# Antibody recognition of a DUF739 family protein

An isoleucine lay exposed on a helix of the DUF739 family protein from Catenibacterium sp., a hydrophobic side chain with an arginine one turn away and a glutamate next door. This surface was the target for an antibody Fv. All structures and binding predictions described here came from computation, not measurement.

Target sequence: MNEEISFDYSSLRGKIIEQFGTIKNFSEKWGHSYNTVSRKLNNKVSFSLQDIKETSKLLNIEPDEVPKYFFNLKVYKNKL

Starting Fv: VH: QVQLVQSGAEVKKPGESVKVSCKASGYNVTGYNLHWVRQAPGQGLEWMGWINFYNGKTQYNEKFKGRVTITADKSTSTAYMELSSLRSEDTAVYYCARLGDDKDYWGQGTTVTVSS VL: DIQMTQSPSSLSASVGDRVTITCKASQNVDDLLAWYQQKPGKAPKLLISSNGRLQSGVPSRFSGSGSGTDFTLTISSLQPEDFATYFCQQYFDLPLTFGQGTKVEIK

Predicted structure:
Amino acid sequence: MNEEISFDYSSLRGKIIEQFGTIKNFSEKWGHSYNTVSRKLNNKVSFSLQDIKETSKLLNIEPDEVPKYFFNLKVYKNKL
Amino acid sequence: QVQLVQSGAEVKKPGESVKVSCKASGYNVTGYNLHWVRQAPGQGLEWMGWINFYNGKTQYNEKFKGRVTITADKSTSTAYMELSSLRSEDTAVYYCARLGDDKDYWGQGTTVTVSS
Amino acid sequence: DIQMTQSPSSLSASVGDRVTITCKASQNVDDLLAWYQQKPGKAPKLLISSNGRLQSGVPSRFSGSGSGTDFTLTISSLQPEDFATYFCQQYFDLPLTFGQGTKVEIK
Repeated sequence: MNEEISFDYSSLRGKIIEQFGTIKNFSEKWGHSYNTVSRKLNNKVSFSLQDIKETSKLLNIEPDEVPKYFFNLKVYKNKL
Repeated sequence: QVQLVQSGAEVKKPGESVKVSCKASGYNVTGYNLHWVRQAPGQGLEWMGWINFYNGKTQYNEKFKGRVTITADKSTSTAYMELSSLRSEDTAVYYCARLGDDKDYWGQGTTVTVSS
Repeated sequence: DIQMTQSPSSLSASVGDRVTITCKASQNVDDLLAWYQQKPGKAPKLLISSNGRLQSGVPSRFSGSGSGTDFTLTISSLQPEDFATYFCQQYFDLPLTFGQGTKVEIK
């Protein structure tokens, strides 16, 4: 098994668009560039625990919903 | 079931204002932006703005240059769009909508006719 | 503002035809583009959202492709219920903007 862990962020992406209209607007409210947020949503950079805390507050995500939005396992990428 | 029900048709004269209501049911309105989109006869769709029910903040299309005001009443789950200084070019069907990446919901539309 | 230009503005086609509609954005919108169908006297209905994702209940004969500035809606085999007007819409940046529409008529 030589795959890196990646996550399916389609639910998170949908919640962002429903509440903020655009990913760009969400990025501004979070205090990050669009490129930084886009890279996280595309599995180029991970969400830190602090990122999950901050974005959950912005999106009104309850603690029991966090796995649905941030830890929905998608594909293991090789390179272990 | 998600429903968006709009107020009835309006006939106005140039220079007047119109206020269209949109009552939402079947979901928690504070989790979603509510959009206003209009369509002139035989024309395409034009985004007017949205309101965030959670914090009451709005975004407007600058094309309307302060003529549009969007408000919401969380207690009644109702949003309002007011368009002032009406012109004949404002004759259109006005929709409220919950737009998203997964599912959309639209009101039935409110026809506003502006004529002398 | 990001301008969305559809082509053609109208087309005539027969049941069973393959129909292709294009949408061009005046600047990059990544994959943040949707396609709507509208029938006369009705509100628009979302068919395809970002990343070409087909909405629940939409027949598989509809597909969306493209990214950046050039996007395509394809109907692989046109059905009687598909005669409608189709709009693209970008939601990359404000203001949200729609294409001017493509009317698909019976030949």

Heavy- and light-chain residues carry the prefixes H: and L:, target residues carry none, and numbering is sequential along each chain. Each candidate was compared with the parent sequence, the best design up to that point.

## H:D101Y and H:D102H

Two CDR-H3 aspartates became aromatic. H:Asp101 had packed against Ile17, and H:Asp102 had sat near the like charge of Glu18. Predicted binding was stronger, and the candidate became the parent sequence.

H:Tyr101 covered Ser10, Arg13, Gly14 and Ile17, while H:His102 hydrogen-bonded to the Ser10 backbone. Broader packing and less repulsion probably outweighed a lost salt bridge between L:Asp31 and Arg13.

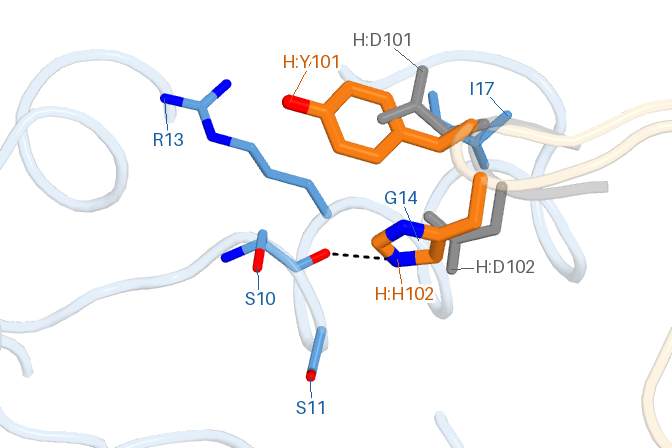
H:D101Y and H:D102H beside Ser10, Arg13, Gly14 and Ile17, with old side chains gray, new ones orange and target residues blue. These views use one predicted model apiece and draw its polar contacts as dashes; the description keeps to bonds found in a majority of the models.

## H:Y54R, H:Y101R and L:D30E

H:Tyr54 in CDR-H2 had grazed Asn60, H:Tyr101 had covered the Ile17 helix, and L:Asp30 in CDR-L1 had hydrogen-bonded to Tyr34. Together, the mutations were expected to hurt badly.

H:Arg54 packed on Asn60 and L:Glu30 kept the hydrogen bond. H:Arg101, however, left Ile17 and brought positive charge close to Arg13, the likeliest liability.

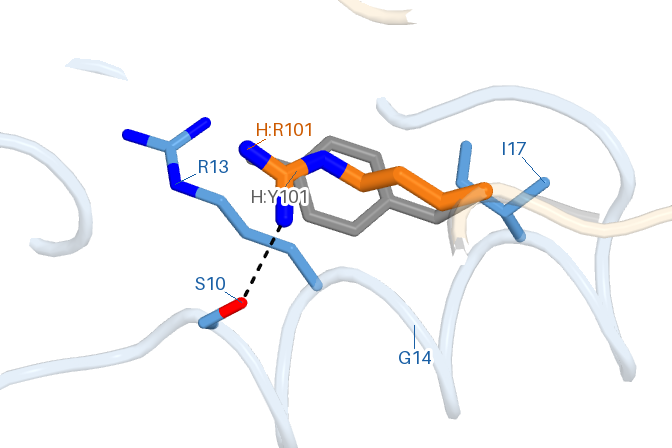
H:Y101R near Ser10, Arg13, Gly14 and Ile17.

## H:Y32H, H:N52Y, L:Y91R and L:L96E

H:Tyr32 in CDR-H1 had rested on Glu18, and H:Asn52 had brushed Gln19. In CDR-L3, L:Tyr91 had packed on Ile17 and L:Leu96 had skimmed Thr22. The candidate was far inferior by the score.

H:His32 and H:Tyr52 gained hydrogen bonds to Glu18 and Gln19, respectively, but L:Arg91 lost Ile17. Placing it and L:Glu96 at the interface without charged target partners may have cost more than those bonds returned.

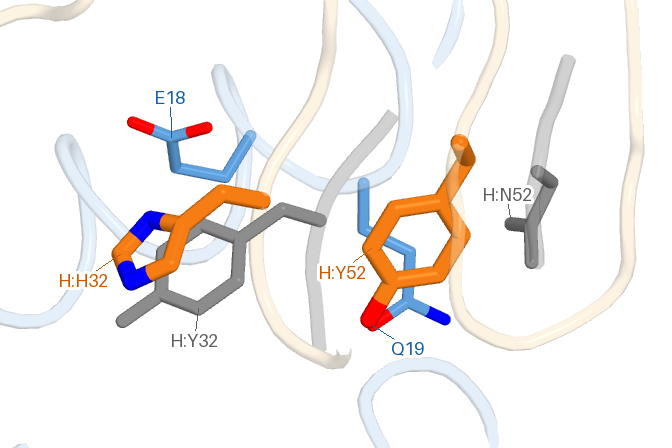
H:N52Y and H:Y32H beside Glu18 and Gln19.

## H:Y32L, L:L32I and L:Y91H

The outgoing residues had all provided packing: H:Tyr32 on Glu18, L:Leu32 in CDR-L1 on Ile23 and Tyr34, and L:Tyr91 on Ile17. Predicted binding was much weaker.

H:Leu32 still met Glu18, but L:Ile32 hardly reached its partners, and L:His91 exchanged Ile17 for a hydrogen bond to the Gly21 backbone. Thinner hydrophobic contact was a plausible cause.

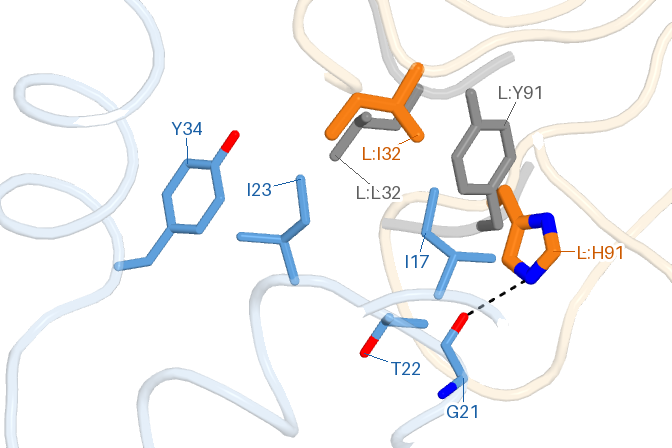
L:Y91H and L:L32I among Ile17, Gly21, Ile23 and Tyr34.

## H:Y32F, H:G100D, L:L32I and L:D93P

H:Tyr32 had contacted Glu18, H:Gly100 had lightly touched Ile17, L:Leu32 had met Ile23 and Tyr34, and L:Asp93 had formed a salt bridge with Lys24. This combination was predicted to impair binding severely.

The model found no reliable binding orientation, so contacts could not explain the result.

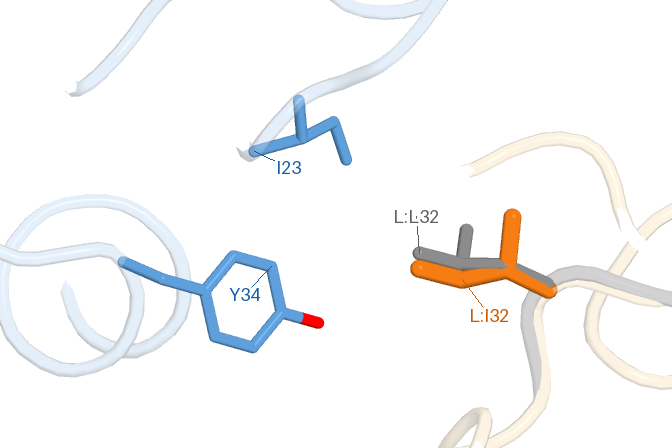
L:L32I near Ile23 and Tyr34, with the candidate superimposed on the parent's pose.

## H:N28T, H:N33G and L:L94F

In CDR-H1, H:Asn28 had made no lasting contact, while H:Asn33 had hydrogen-bonded to the backbones of Glu18 and Gln19. L:Leu94 in CDR-L3 had packed on Thr22. The candidate was expected to be a stronger binder, and all three mutations were carried forward.

H:Thr28 stayed clear of the target, and H:Gly33 kept the Glu18 bond, which needed no side chain. L:Phe94 spread across Gly21, Thr22 and Asn25. Its flat ring may have suited the open surface at the glycine, although its contribution was not isolated.

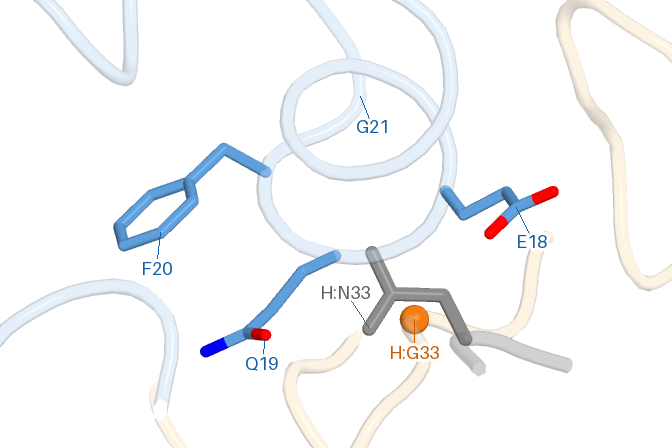
H:N33G alongside Glu18, Gln19, Phe20 and Gly21.

## H:Y54R, L:L32Y, L:L33F and L:Y91I

Neither H:Tyr54 nor L:Leu33 had held a steady contact. L:Leu32 had packed on Ile23 and Tyr34, and L:Tyr91 on Ile17. These mutations were predicted to improve binding and entered the parent sequence.

L:Tyr32 packed on both Ile17 and Ile23 and hydrogen-bonded to Arg13, a pairing of ring and hydroxyl that seemed suited to this mixed surface. L:Ile91 retained Ile17, H:Arg54 reached Asn60, and L:Phe33 remained out of contact. The return of H:Y54R suggested that it had not been the main problem earlier.

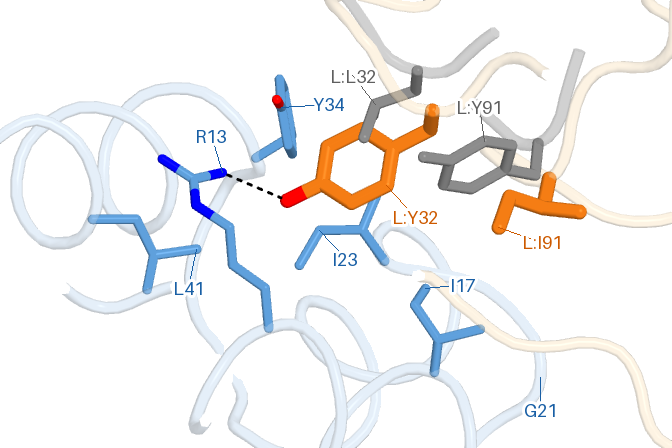
L:L32Y and L:Y91I around Arg13, Ile17, Ile23 and Tyr34.

## H:G33K, H:H102L and L:D93Q

H:Gly33 had bonded to the Glu18 backbone and H:His102 to that of Ser10. L:Asp93 had lain against Lys24, near the like-charged Glu28. The candidate was inferior by the score.

L:Gln93 hydrogen-bonded to Lys24 and H:Lys33 to Gln19, but the Glu18 bond disappeared and H:Leu102 only grazed the helix. Those heavy-chain losses may have dominated.

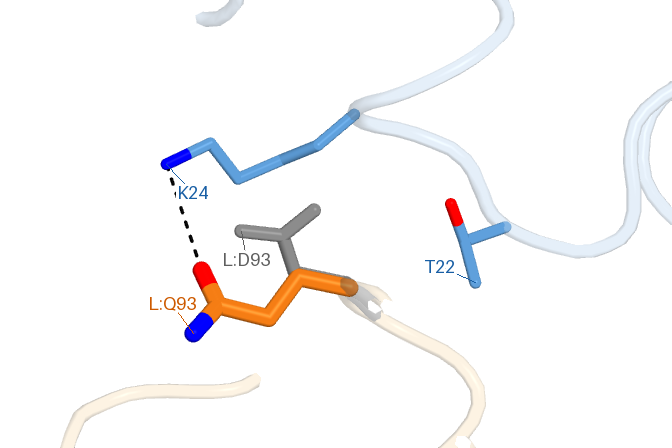
L:D93Q beside Thr22 and Lys24.

## H:G31D, H:L99F, L:V29I and L:F92L

H:Gly31 had skimmed Glu18 and Gln19, H:Leu99 had skimmed Ile17, and L:Val29 had lacked a steady partner. L:Phe92 had packed on Ile23 and Tyr34 and bonded to the Lys24 backbone. The set was expected to hurt.

The first three positions gained little. L:Leu92 kept Tyr34 and the backbone bond but lost Ile23, perhaps because it was smaller than the ring it replaced.

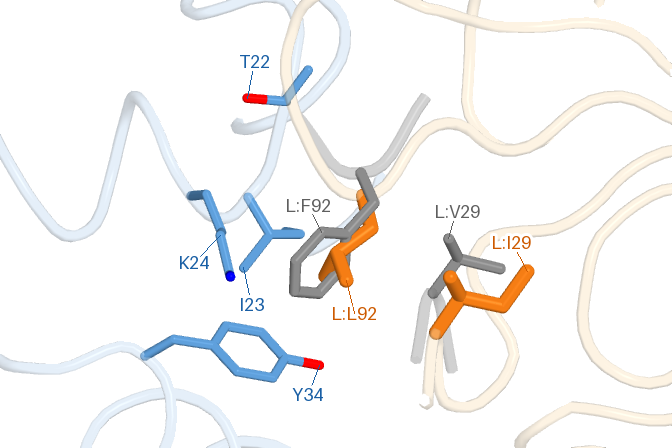
L:F92L and L:V29I with Ile23, Lys24 and Tyr34.

## H:Y32F and L:D93Q

These mutations removed a hydroxyl from H:Tyr32, which had packed on Glu18, and a charge from L:Asp93, which had packed on Lys24 near Glu28. Predicted binding was essentially unchanged, and the parent sequence stayed.

Both replacements preserved the packing, so neither hydroxyl nor charge appeared essential. This also pointed away from L:D93Q as the cause of the earlier decline.

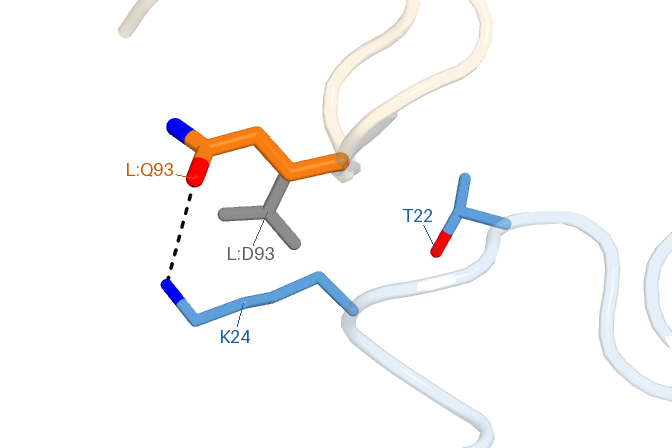
L:D93Q next to Thr22 and Lys24.

## H:Y101E and L:I91S

H:Tyr101 had packed on Arg13 and Ile17, and L:Ile91 on Ile17. With polar replacements at both, the candidate was about level by the score and was not adopted.

H:Glu101 formed a salt bridge with Arg13 while still touching Ile17, and L:Ser91 made a backbone hydrogen bond with Ile23. These polar gains apparently balanced the lost packing.

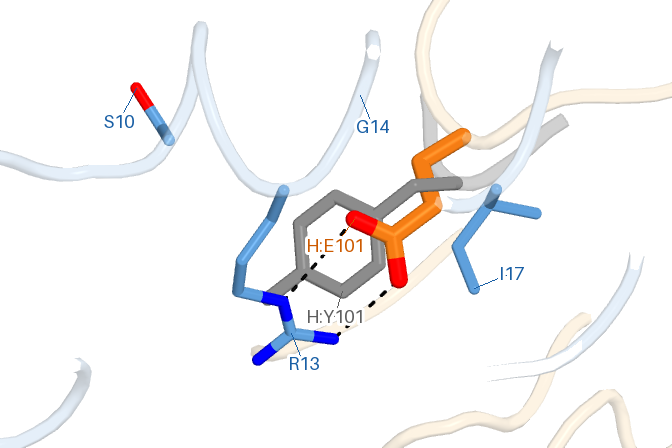
H:Y101E facing Arg13 and Ile17.

## H:W50V, H:R54L, L:Y32L and L:F94Q

H:Trp50 in CDR-H2 had covered Gln19, Phe20 and Gly21, and H:Arg54 had touched Asn60. L:Tyr32 had joined Arg13, Ile17 and Ile23, while L:Phe94 had spanned Gly21, Thr22 and Asn25. A much weaker binder was expected.

H:Val50 lost contact, H:Leu54 scarcely reached Asn60, and L:Leu32 kept only Ile23. L:Gln94 hydrogen-bonded to Asn25 but left Gly21. Removing three aromatic side chains probably stripped away too much contact surface.

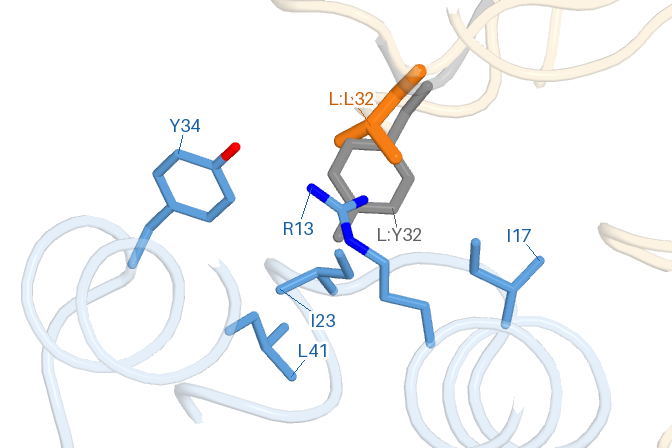
L:Y32L near Arg13, Ile17 and Ile23.

## H:Y101R, L:Y32D, L:I91V and L:F92Y

H:Tyr101, L:Tyr32 and L:Ile91 had surrounded Ile17, with both tyrosines also meeting Arg13. L:Phe92 had covered Ile23 and Tyr34. Predicted binding fell sharply.

H:Arg101 again approached the like-charged Arg13, L:Asp32 bonded to Tyr34 instead, L:Val91 only brushed Ile17, and L:Tyr92 lost Ile23. Repulsion and the uncovering of both isoleucines were likely causes.

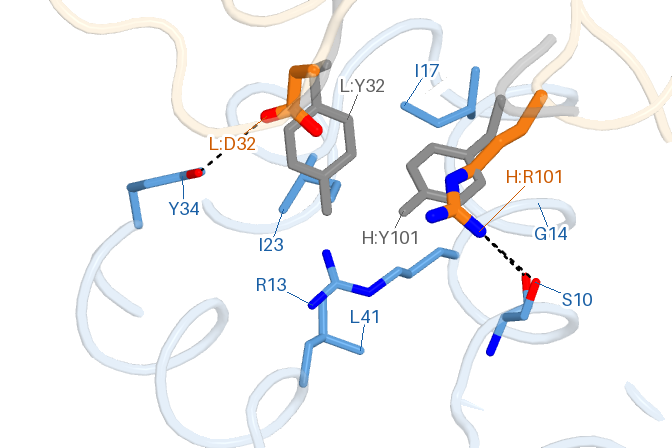
H:Y101R and L:Y32D around Arg13, Ile17, Ile23 and Tyr34.

## H:Y101L and L:Y32G

Both outgoing tyrosines had contacted Arg13 and Ile17, and L:Tyr32 had also reached Ile23. The pair of mutations was predicted to impair binding greatly.

H:Leu101 still packed on Arg13, Gly14 and Ile17, whereas L:Gly32 made no steady contact. The missing light-chain ring was therefore the more likely cause.

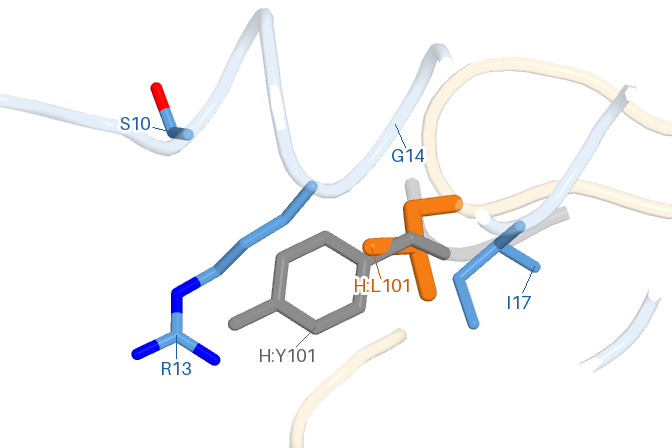
H:Y101L against Arg13, Gly14 and Ile17.

## H:G33S, H:R54D, H:H102F and L:I91R

H:Gly33 and H:His102 had bonded to the backbones of Glu18 and Ser10, respectively. H:Arg54 had packed on Asn60, and L:Ile91 on Ile17. Predicted binding was weaker.

H:Ser33 kept its backbone bond and H:Asp54 hydrogen-bonded to Asn60, but H:Phe102 could only pack on Ser10. L:Arg91 again failed to pack on Ile17, suggesting that a long cation fitted poorly there.

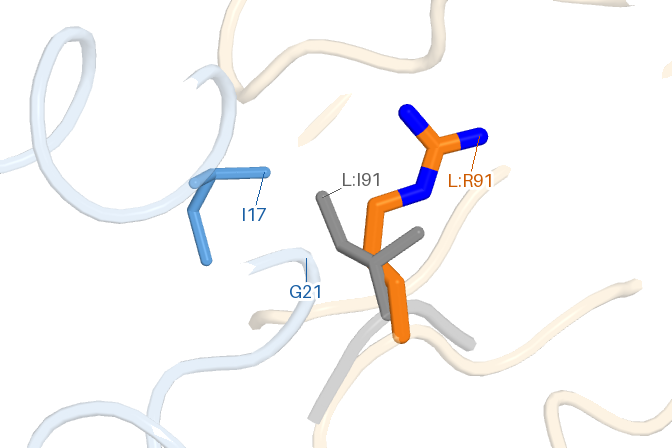
L:I91R near Ile17 and Gly21.

## H:Y32S, L:D31E and L:R53Y

H:Tyr32 had packed on Glu18, while L:Asp31 and the CDR-L2 residue L:Arg53 had just touched Arg13 and Ser10, respectively. The mutations were expected neither to help nor to hurt, and the parent sequence was retained.

H:Ser32 hydrogen-bonded to Glu18 and L:Glu31 formed a salt bridge with Arg13. L:Tyr53 made no steady contact, and H:His102 lost Ser10, which may have offset the gains.

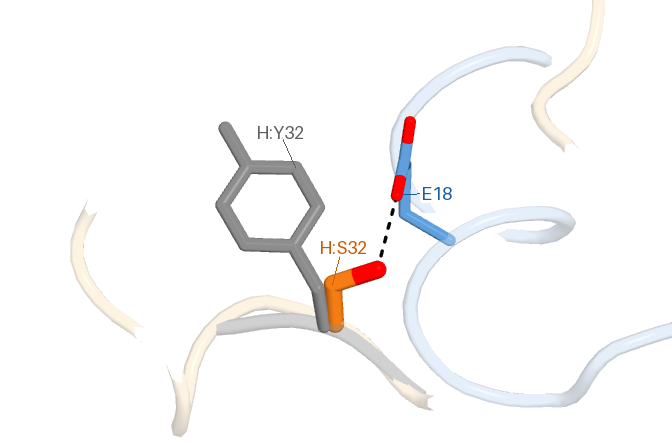
H:Y32S beside Glu18.

## L:I91F and L:F94Q

L:Ile91 had packed on Ile17, and L:Phe94 on Gly21, Thr22 and Asn25. This candidate was expected to be a weaker binder.

L:Phe91 maintained the Ile17 contact, but L:Gln94 only skimmed the surface. Loss of the ring at L:94 seemed the better explanation, though crowding at L:91 could not be excluded.

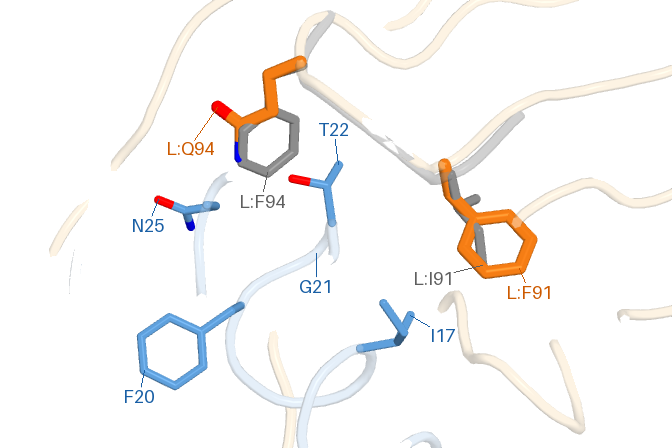
L:I91F and L:F94Q near Ile17, Gly21, Thr22 and Asn25.

## The resulting design and the site's preferences

The best design carried H:N28T, H:N33G, H:Y54R, H:D101Y, H:D102H, L:L32Y, L:L33F, L:Y91I and L:L94F. Its predicted binding was far stronger than that of the starting Fv, and its interface was modelled with confidence.

Final Fv: VH: QVQLVQSGAEVKKPGESVKVSCKASGYTVTGYGLHWVRQAPGQGLEWMGWINFRNGKTQYNEKFKGRVTITADKSTSTAYMELSSLRSEDTAVYYCARLGYHKDYWGQGTTVTVSS VL: DIQMTQSPSSLSASVGDRVTITCKASQNVDDYFAWYQQKPGKAPKLLISSNGRLQSGVPSRFSGSGSGTDFTLTISSLQPEDFATYFCQQIFDFPLTFGQGTKVEIK

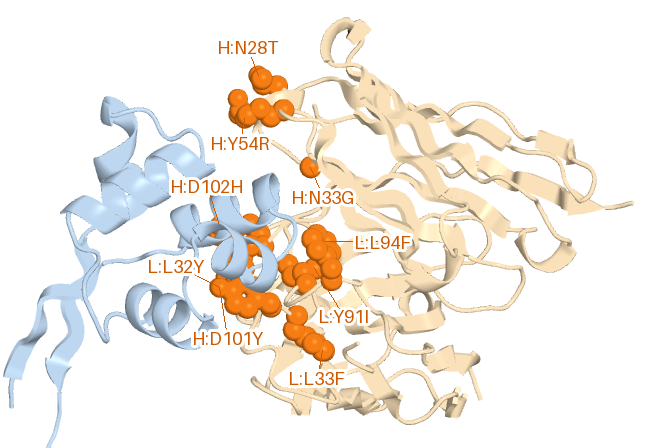
The final complex, with the target pale blue, the binder pale orange and side chains differing from the start shown as orange spheres.

The predictions favored covering Ile17 and Ile23 while offering polar partners to Arg13. Tyrosine at L:32 did both, supported by H:Tyr101, L:Ile91 and L:Phe92. Glutamate at H:101 with serine at L:91 was a comparable alternative. Broad rings at H:50 and L:94 were favored over the stretch around Gly21, with glycine at H:33 bonding to the Glu18 backbone and histidine at H:102 reaching Ser10. H:32 and L:93 appeared more tolerant.

The predictions disfavored arginine at H:101 or L:91, smaller residues in place of L:Tyr32, and glutamine at L:94, although each was tested alongside other mutations. Added hydrogen bonds seldom made up for lost packing on this target.